Scientist: The target is the DUF3833 domain-containing protein from Desulfobaculum bizertense: MDFILENYFDGPLSCHGVVLTRSGKLRRSFRATMHGIWNTGTAPIAGSLSETFTFDNGEVLERLWQFTKTGPHAYEGAAADIKGVARLHTSGPELSMRYTLVVQVGQRTLPLSVKDVLWLTPDGYVMNKSTMYKFGIKIGELLTVIHKS

The starting minibinder is: SIEFKGYTVYVLEAYIKDDKLHLKVQIEDKQGNKWSKSFIIKEKEYKNLTKEEYIDLVKVPAQAIRDDYVD

Backbone model:
């Protein structure tokens, strides 16, 4: 079973997740809605994925990913809060990506290095582990589940 | 030293070796309990930081120590 972004991240999806400290304690929880739209009729295959996160304190964060397929197992991604270009690679049911996420901390920003791994399960669920670093120091993790709505 | 979430934070050691920044950071609570940890930071992470970003070289390790040993 191969993880193909234009097939899985097409149309509405739901996400539920937790934010953990580096020691694995629960920091906060969230849910998200996602909507993917892809153009597969011309080369290169390209698409967008809109995301709306709602955290347990009522905060809302929105992100719009733009993706381009650069090979049979490779994509590039961009979003407003991503510095530069995210590189995505697939291998069977696994999708891995690395990028720099710019988060807001008070009145200033903090760029974080992120390593994401996603696993497509046979029932159409995606399990995701995102690990965040600054200065090479692990500062936290996100664990999420994604499914088609 | 700086204050961080009710802890006093000290940098006990800071030096460059093989282009890496070696830090030893200590946090101390109001009861005098202390915890410390050493960190090694690659050149690309510490060079070209703005003045505001340099505070993160103290706060990020302090949070990591708090997560590992305290709350």
């Amino acid at each position: 079973m191969d993880f193909i972004l234009e097939n899985y991240f097409d149309g509405p999806l739901s996400c539920h997740g937790v934010v953990l400290t580096r020691s694995g304690k629960l920091r906060r929880s969230f849910r998200a809605t996602m909507h993917g739209i892809w153009n597969t009729g011309t080369a290169p295959i390209a698409g967008s994925l809109s995301e709306t996160f709602t955290f347990d304190n009522g905060e809302v964060l929105e992100r719009l990913w733009q993706f381009t397929k650069t090979g049979p197992h490779a994509y590039e991604g961009a979003a407003a809060d991503i510095k530069g270009v995210a590189r995505l690679h697939t291998s069977g049911p696994e999708l891995s990506m690395r990028y720099t996420l710019v988060v807001q901390v008070g009145q200033r920003t903090l760029p974080l290095s992120v390593k994401d791994v996603l696993w497509l399960t046979p029932d159409g669920y995606v399990m995701n582990k995102s690990t965040m670093y600054k200065f090479g120091i692990k500062i936290g993790e996100l664990l999420t589940v994604i499914h088609k709505s | 030293s700086i204050e961080f979430k009710g802890y006093t934070v000290y940098v006990l050691e800071a030096y460059i070796k093989d282009d890496k920044l070696h830090l030893k950071v200590q946090i101390e609570d109001k009861q005098g309990n202390k915890w410390s940890k050493s960190f090694i930071i690659k050149e690309k992470e510490y060079k070209n930081l703005t003045k505001e970003e340099y505070i993160d070289l103290v706060k990020v390790p302090a949070q990591a120590i708090r997560d590992d040993y305290v709350d």

Colleague: Every structure and binding outcome here is a computational prediction, with no assay behind it.

Scientist: Ile2Phe with Lys34Leu in the binder would impair recognition of the target. True?

Colleague: True, predicted recognition falls sharply. Neither strand position holds a steady target contact, before or after. Elsewhere, binder Ile41, Leu49 and Asp56 lose their packing against target Phe135, although Ile41 picks up target Ile137 and binder Glu52 pairs with target Arg108. The harm may be indirect.

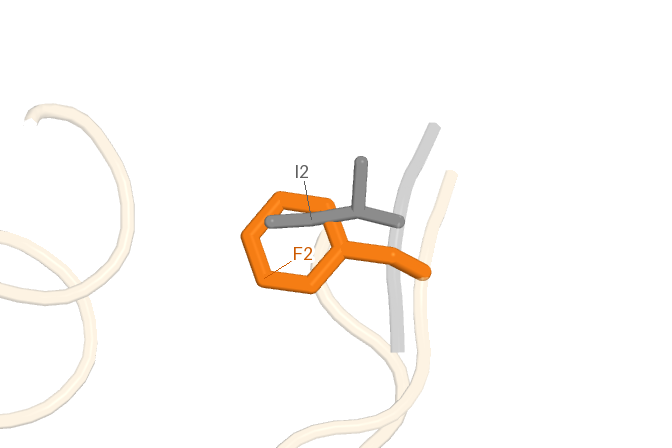
Ile2Phe, with the old side chain gray and the new one orange; target residues, blue in close-ups, are too distant to appear here. Dashes in these pictures mark polar contacts in a single prediction; the discussion ignores those that don't recur across predictions.

Scientist: After Leu57Met, how well does this binder bind?

Colleague: Less well than the starting design, by prediction. Either side chain at this helix position rests against target Phe135, but with methionine, binder Leu49 and Asp56 lose touch with that ring. Branched leucine may organise this hydrophobic cluster better.

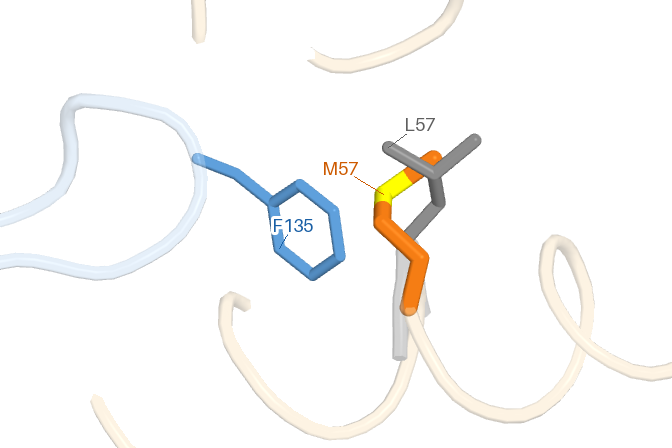
Leu57Met beside target Phe135.

Scientist: Summarise what Asp68Gln means for binding.

Colleague: Reduced predicted binding. The helix trades a salt bridge with target Arg22 for a hydrogen bond, and binder Pro61 loses target Ile137. Binder Glu45 gains a hydrogen bond to the target's Phe135 backbone, and binder Lys37 no longer crowds the like-charged Arg22, but the lost charge pair seems to matter more.

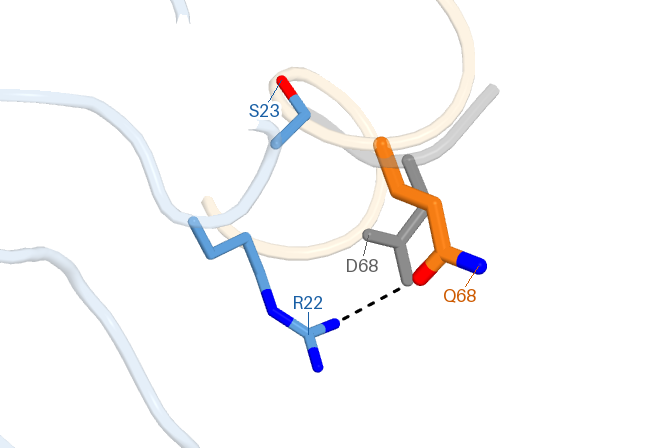
Asp68Gln with target Arg22 and Ser23.

Scientist: If the binder carried Asp67Phe, would binding get stronger?

Colleague: No, it is predicted to weaken greatly. From the helix, Asp67 lies against target Thr21 and Arg22, makes a backbone hydrogen bond to Ser23 and forms a salt bridge with Arg27. The variant cannot be placed reliably, but a bulky, uncharged ring presumably suits this polar site poorly.

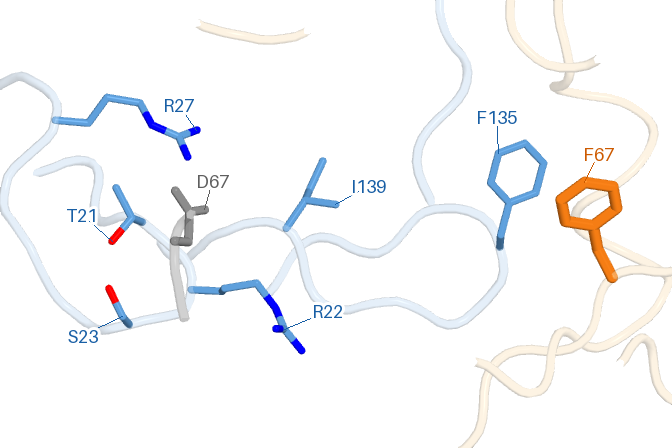
Asp67Phe overlaid on the earlier pose, near target Thr21, Arg22, Ser23 and Arg27.

Scientist: Say what Ser36Glu does to the interaction.

Colleague: It tightens the modelled interaction, and this variant becomes the current lead. Neither serine nor glutamate at this strand position touches the target consistently, so the contacts don't explain the gain.

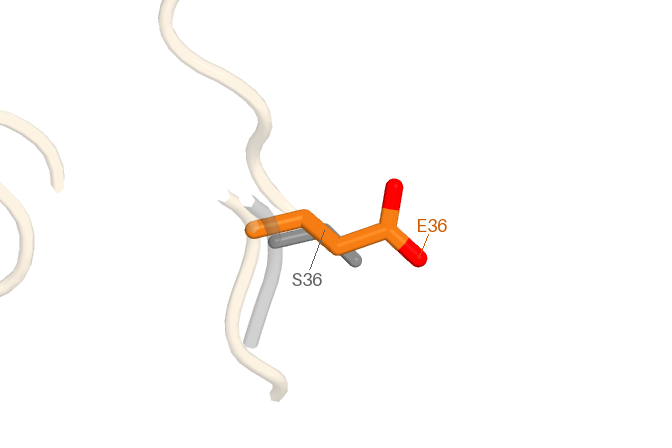
Ser36Glu, with no target residue near enough to draw.

Scientist: Adding Leu57Gln and Ala64Asp would impair recognition. True?

Colleague: True, severely, according to the prediction. In the current lead, Leu57 meets target Phe135 and Ala64 meets target Arg22; the variant has no dependable binding geometry. Polarity beside the aromatic ring or crowding beside the arginine could be responsible.

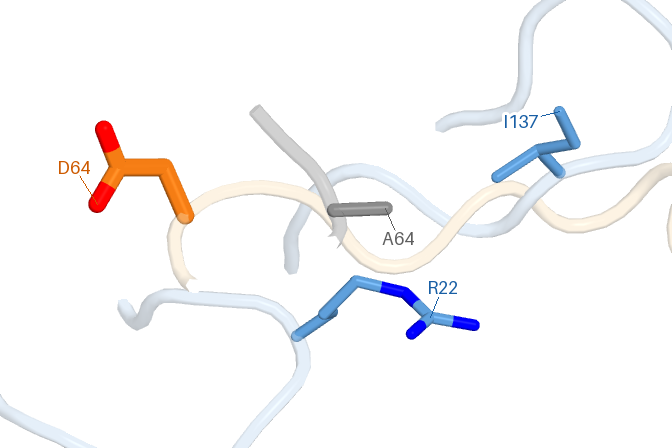
Ala64Asp overlaid on the earlier pose, near target Arg22 and Ile137.

Scientist: How well does it bind after Glu45Tyr?

Colleague: About as well as before, by prediction, so the current lead stays. Glutamate in this binder loop touches target Phe135, while tyrosine also reaches Gly136. Meanwhile, binder Ile41 shifts from target Phe135 to Ile137, and binder Asp56 loses Phe135. The gains and losses may cancel.

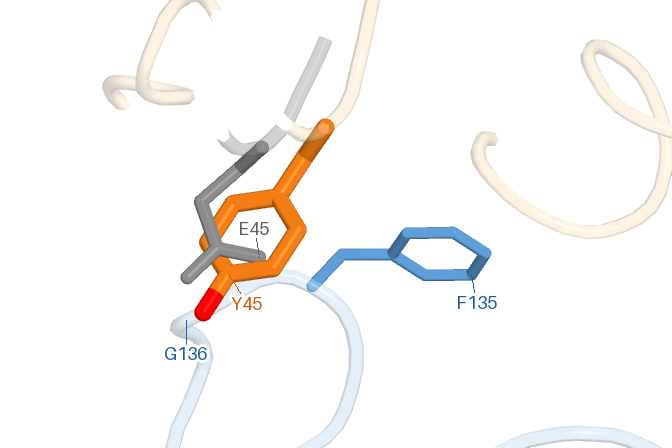
Glu45Tyr beside target Phe135 and Gly136.

Scientist: Summarise the consequence of Asp67Glu.

Colleague: Greatly reduced computed binding, with no trustworthy placement. Glutamate keeps the charge but adds a methylene. That suggests the fit against target Thr21, Arg22, Ser23 and Arg27 depends on aspartate's short reach.

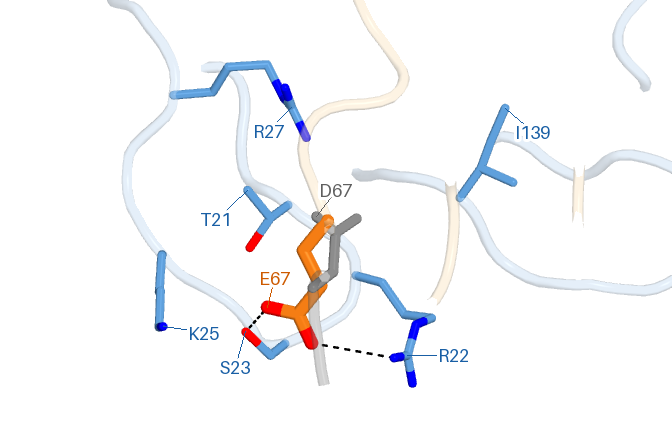
Asp67Glu among target Thr21, Arg22, Ser23 and Arg27.

Scientist: With Glu43Arg and Glu45Tyr, would binding get stronger?

Colleague: No, it is expected to stay about the same, and the pair isn't kept. Binder loop position 43 has no lasting target contact with either charge. Tyr45 again covers target Phe135 and Gly136, and binder Ile41 gains target Ile137, while binder Asp67 loses target Thr21.

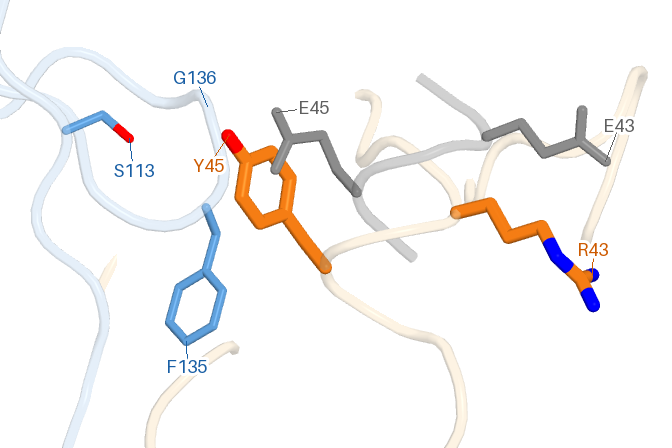
Glu43Arg and Glu45Tyr with target Ser113, Phe135 and Gly136.

Scientist: Say what Ala64Gly with Asp71Glu does.

Colleague: It loosens the predicted interaction drastically, leaving the pose uncertain. In the current lead, Ala64 sits against target Arg22 and the terminal Asp71 only grazes target Lys25. Glycine removes a packing methyl and tends to destabilise helices, but neither edit is tested alone.

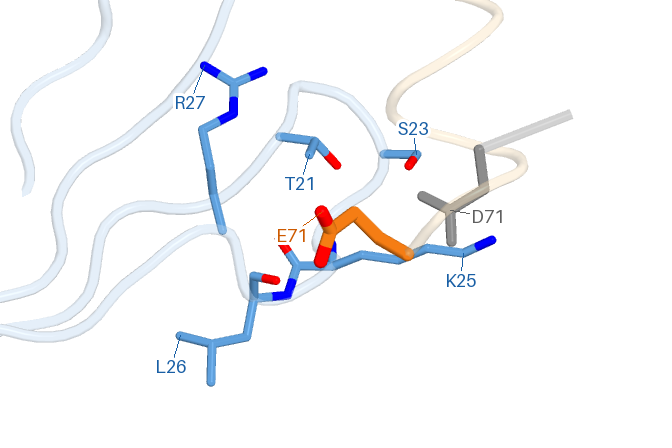
Asp71Glu overlaid on the earlier pose, near target Ser23, Lys25 and Arg27.

Scientist: Glu53Ala with Asp56His would impair recognition. True?

Colleague: True, modelled recognition is far poorer, and no reliable complex emerges. Binder Glu53 has no steady target partner, whereas Asp56 pairs with target Arg108 and touches Phe135. Losing that salt bridge is a plausible cause, though both edits remove negative charge from the helix.

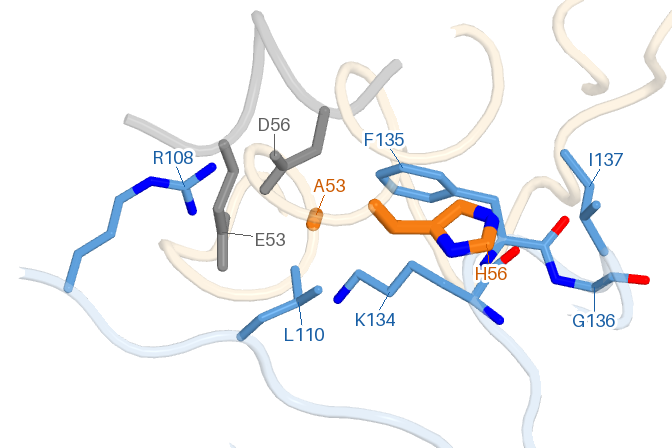
Glu53Ala and Asp56His overlaid on the earlier pose, near target Arg108, Leu110 and Phe135.

Scientist: After Asp67Arg, how well does it bind?

Colleague: Far less well, the prediction says, with no settled pose. A long, positive side chain replaces the aspartate that pairs with target Arg27 and lies against Arg22, so repulsion and crowding are both likely.

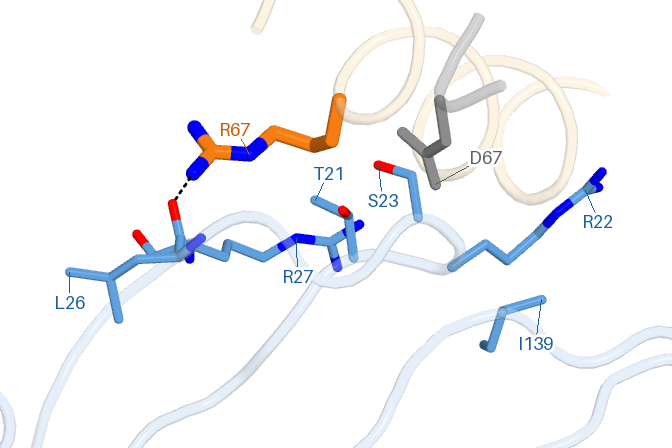
Asp67Arg among target Thr21, Arg22, Ser23 and Arg27.

Scientist: Summarise the effect of Glu45Tyr with Pro61Ala.

Colleague: Enhanced predicted binding, so both join Ser36Glu in the current lead. Tyr45 adds target Gly136 to the Phe135 contact, and binder Ile41 moves from target Phe135 to Ile137. Ala61 only brushes Ile137, which proline packs against. Since Glu45Tyr alone changes little, Pro61Ala appears to make the difference, alone or in partnership, perhaps by allowing a more regular helix.

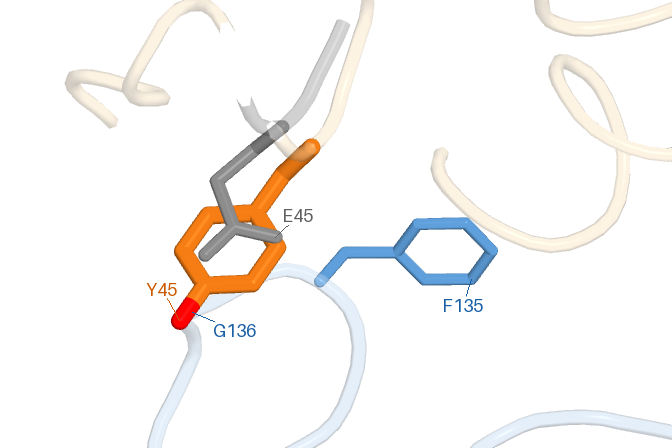
Glu45Tyr next to target Phe135 and Gly136.

Scientist: If the binder carried Ala64Tyr, would binding get stronger?

Colleague: No, computed binding weakens greatly. Tyrosine keeps alanine's packing against target Arg22, hydrogen-bonds to it and reaches target Ile137. Those added contacts don't explain the loss; possibly the ring is too large for the helix to seat comfortably.

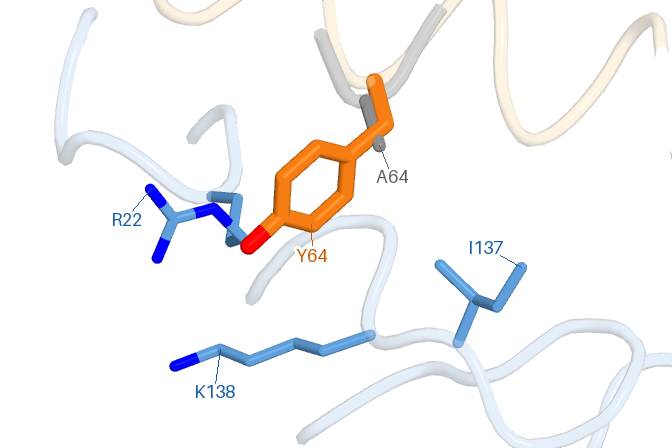
Ala64Tyr with target Arg22, Ile137 and Lys138.

Scientist: Say what Asp56Trp with Ala64Met does.

Colleague: It greatly loosens the modelled interaction, and the new contacts can't be trusted. Tryptophan cannot replace aspartate's salt bridge to target Arg108, beside Leu110 and Phe135, while methionine adds bulk where alanine meets target Arg22. Either could hurt.

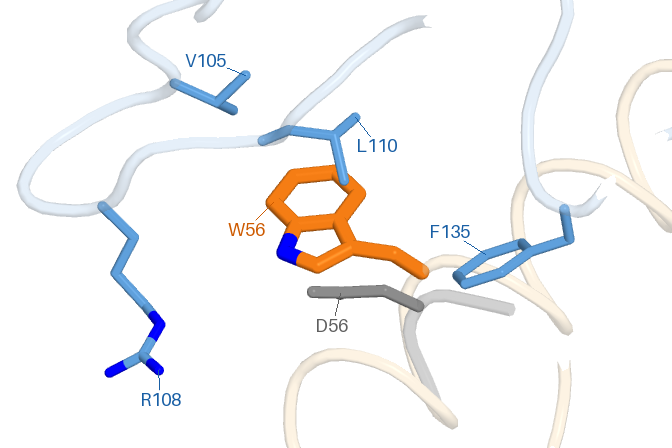
Asp56Trp with target Val105, Arg108, Leu110 and Phe135.

Scientist: Leu57Met with Ala61Arg would impair recognition. True?

Colleague: True, by a large predicted margin. Binder position 57 still touches target Phe135. Arg61 goes beyond alanine's light contact, packing against target Phe135 and Ile137 and hydrogen-bonding to the Phe135 backbone, but binder Ile41 loses Ile137. Leu57Met is unfavorable alone, and a charge in this hydrophobic patch may add to the cost.

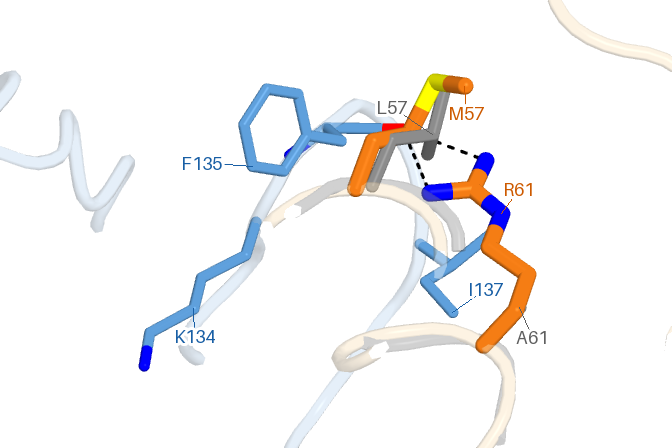
Leu57Met and Ala61Arg with target Lys134, Phe135 and Ile137.

Scientist: How well does it bind after Glu53Pro and Asp67Asn?

Colleague: Much less well in the prediction, with no credible placement. Binder Glu53 only skims target Phe135, but proline could distort the helix. Asparagine keeps roughly the size of Asp67 without the charge that pairs with target Arg27. The two effects can't be separated.

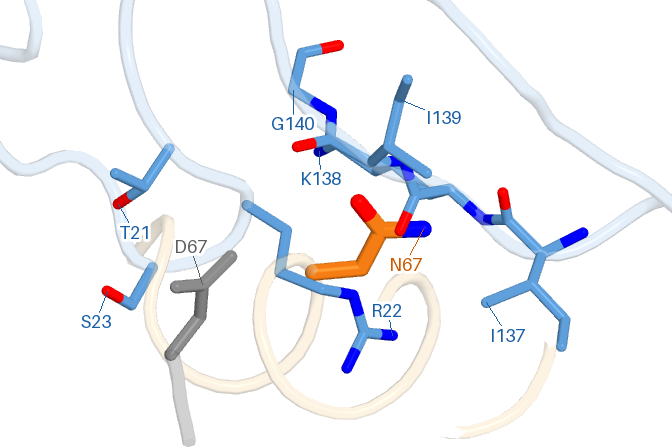
Asp67Asn overlaid on the earlier pose, near target Thr21, Arg22 and Ser23.

Scientist: Summarise the consequence of Gln26Met with Lys34Leu.

Colleague: Reduced predicted binding. Neither binder strand position engages the target steadily before or after, so the contacts offer no explanation. Swapping polar side chains for hydrophobic ones might affect the binder's own sheet.

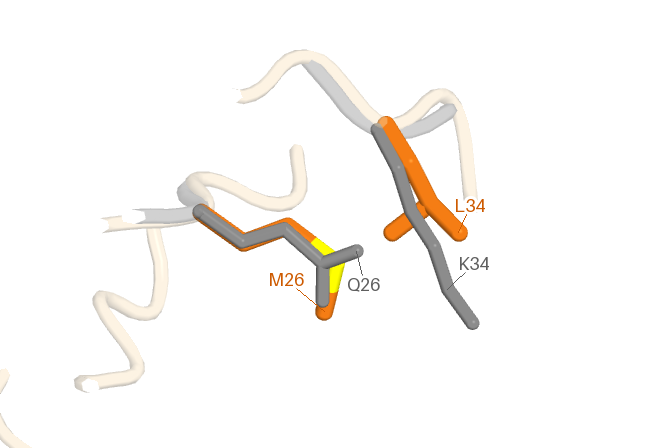
Gln26Met and Lys34Leu, with no target residue near enough to draw.

Scientist: Which design is best overall?

Colleague: The one carrying Ser36Glu, Glu45Tyr and Pro61Ala, which has a confidently modelled interface and is predicted to bind far better than the start: SIEFKGYTVYVLEAYIKDDKLHLKVQIEDKQGNKWEKSFIIKEKYYKNLTKEEYIDLVKVAAQAIRDDYVD

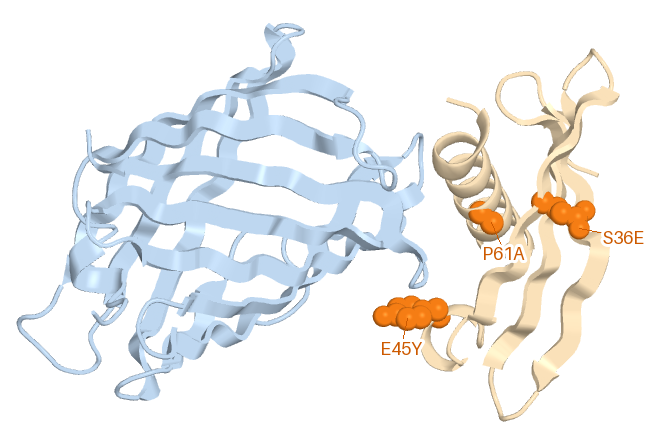
The final complex, with the target pale blue, the binder pale orange and the side chains changed from the start as orange spheres.

Scientist: What does this target want from a binder?

Colleague: The predictions favor a hydrophobic patch flanked by acids. Binder Tyr45, Leu49, Leu57 and Val60 gather around target Phe135, while binder Phe39, Ile41 and Val60 cover target Ile137. Binder Asp56, Asp67 and Asp68 pair with target Arg108, Arg27 and Arg22, respectively. Position 67 looks especially strict, since even glutamate fares badly there.

In the binder, they also favor leucine at 57, alanine at 64, alanine at 61 alongside Tyr45, and glutamate at 36, though no contact explains that last preference. They argue against removing the interface aspartates, putting large side chains at 61 or 64, and, more tentatively, adding hydrophobic bulk to strand positions away from the target. Extra contacts alone don't guarantee better predicted binding.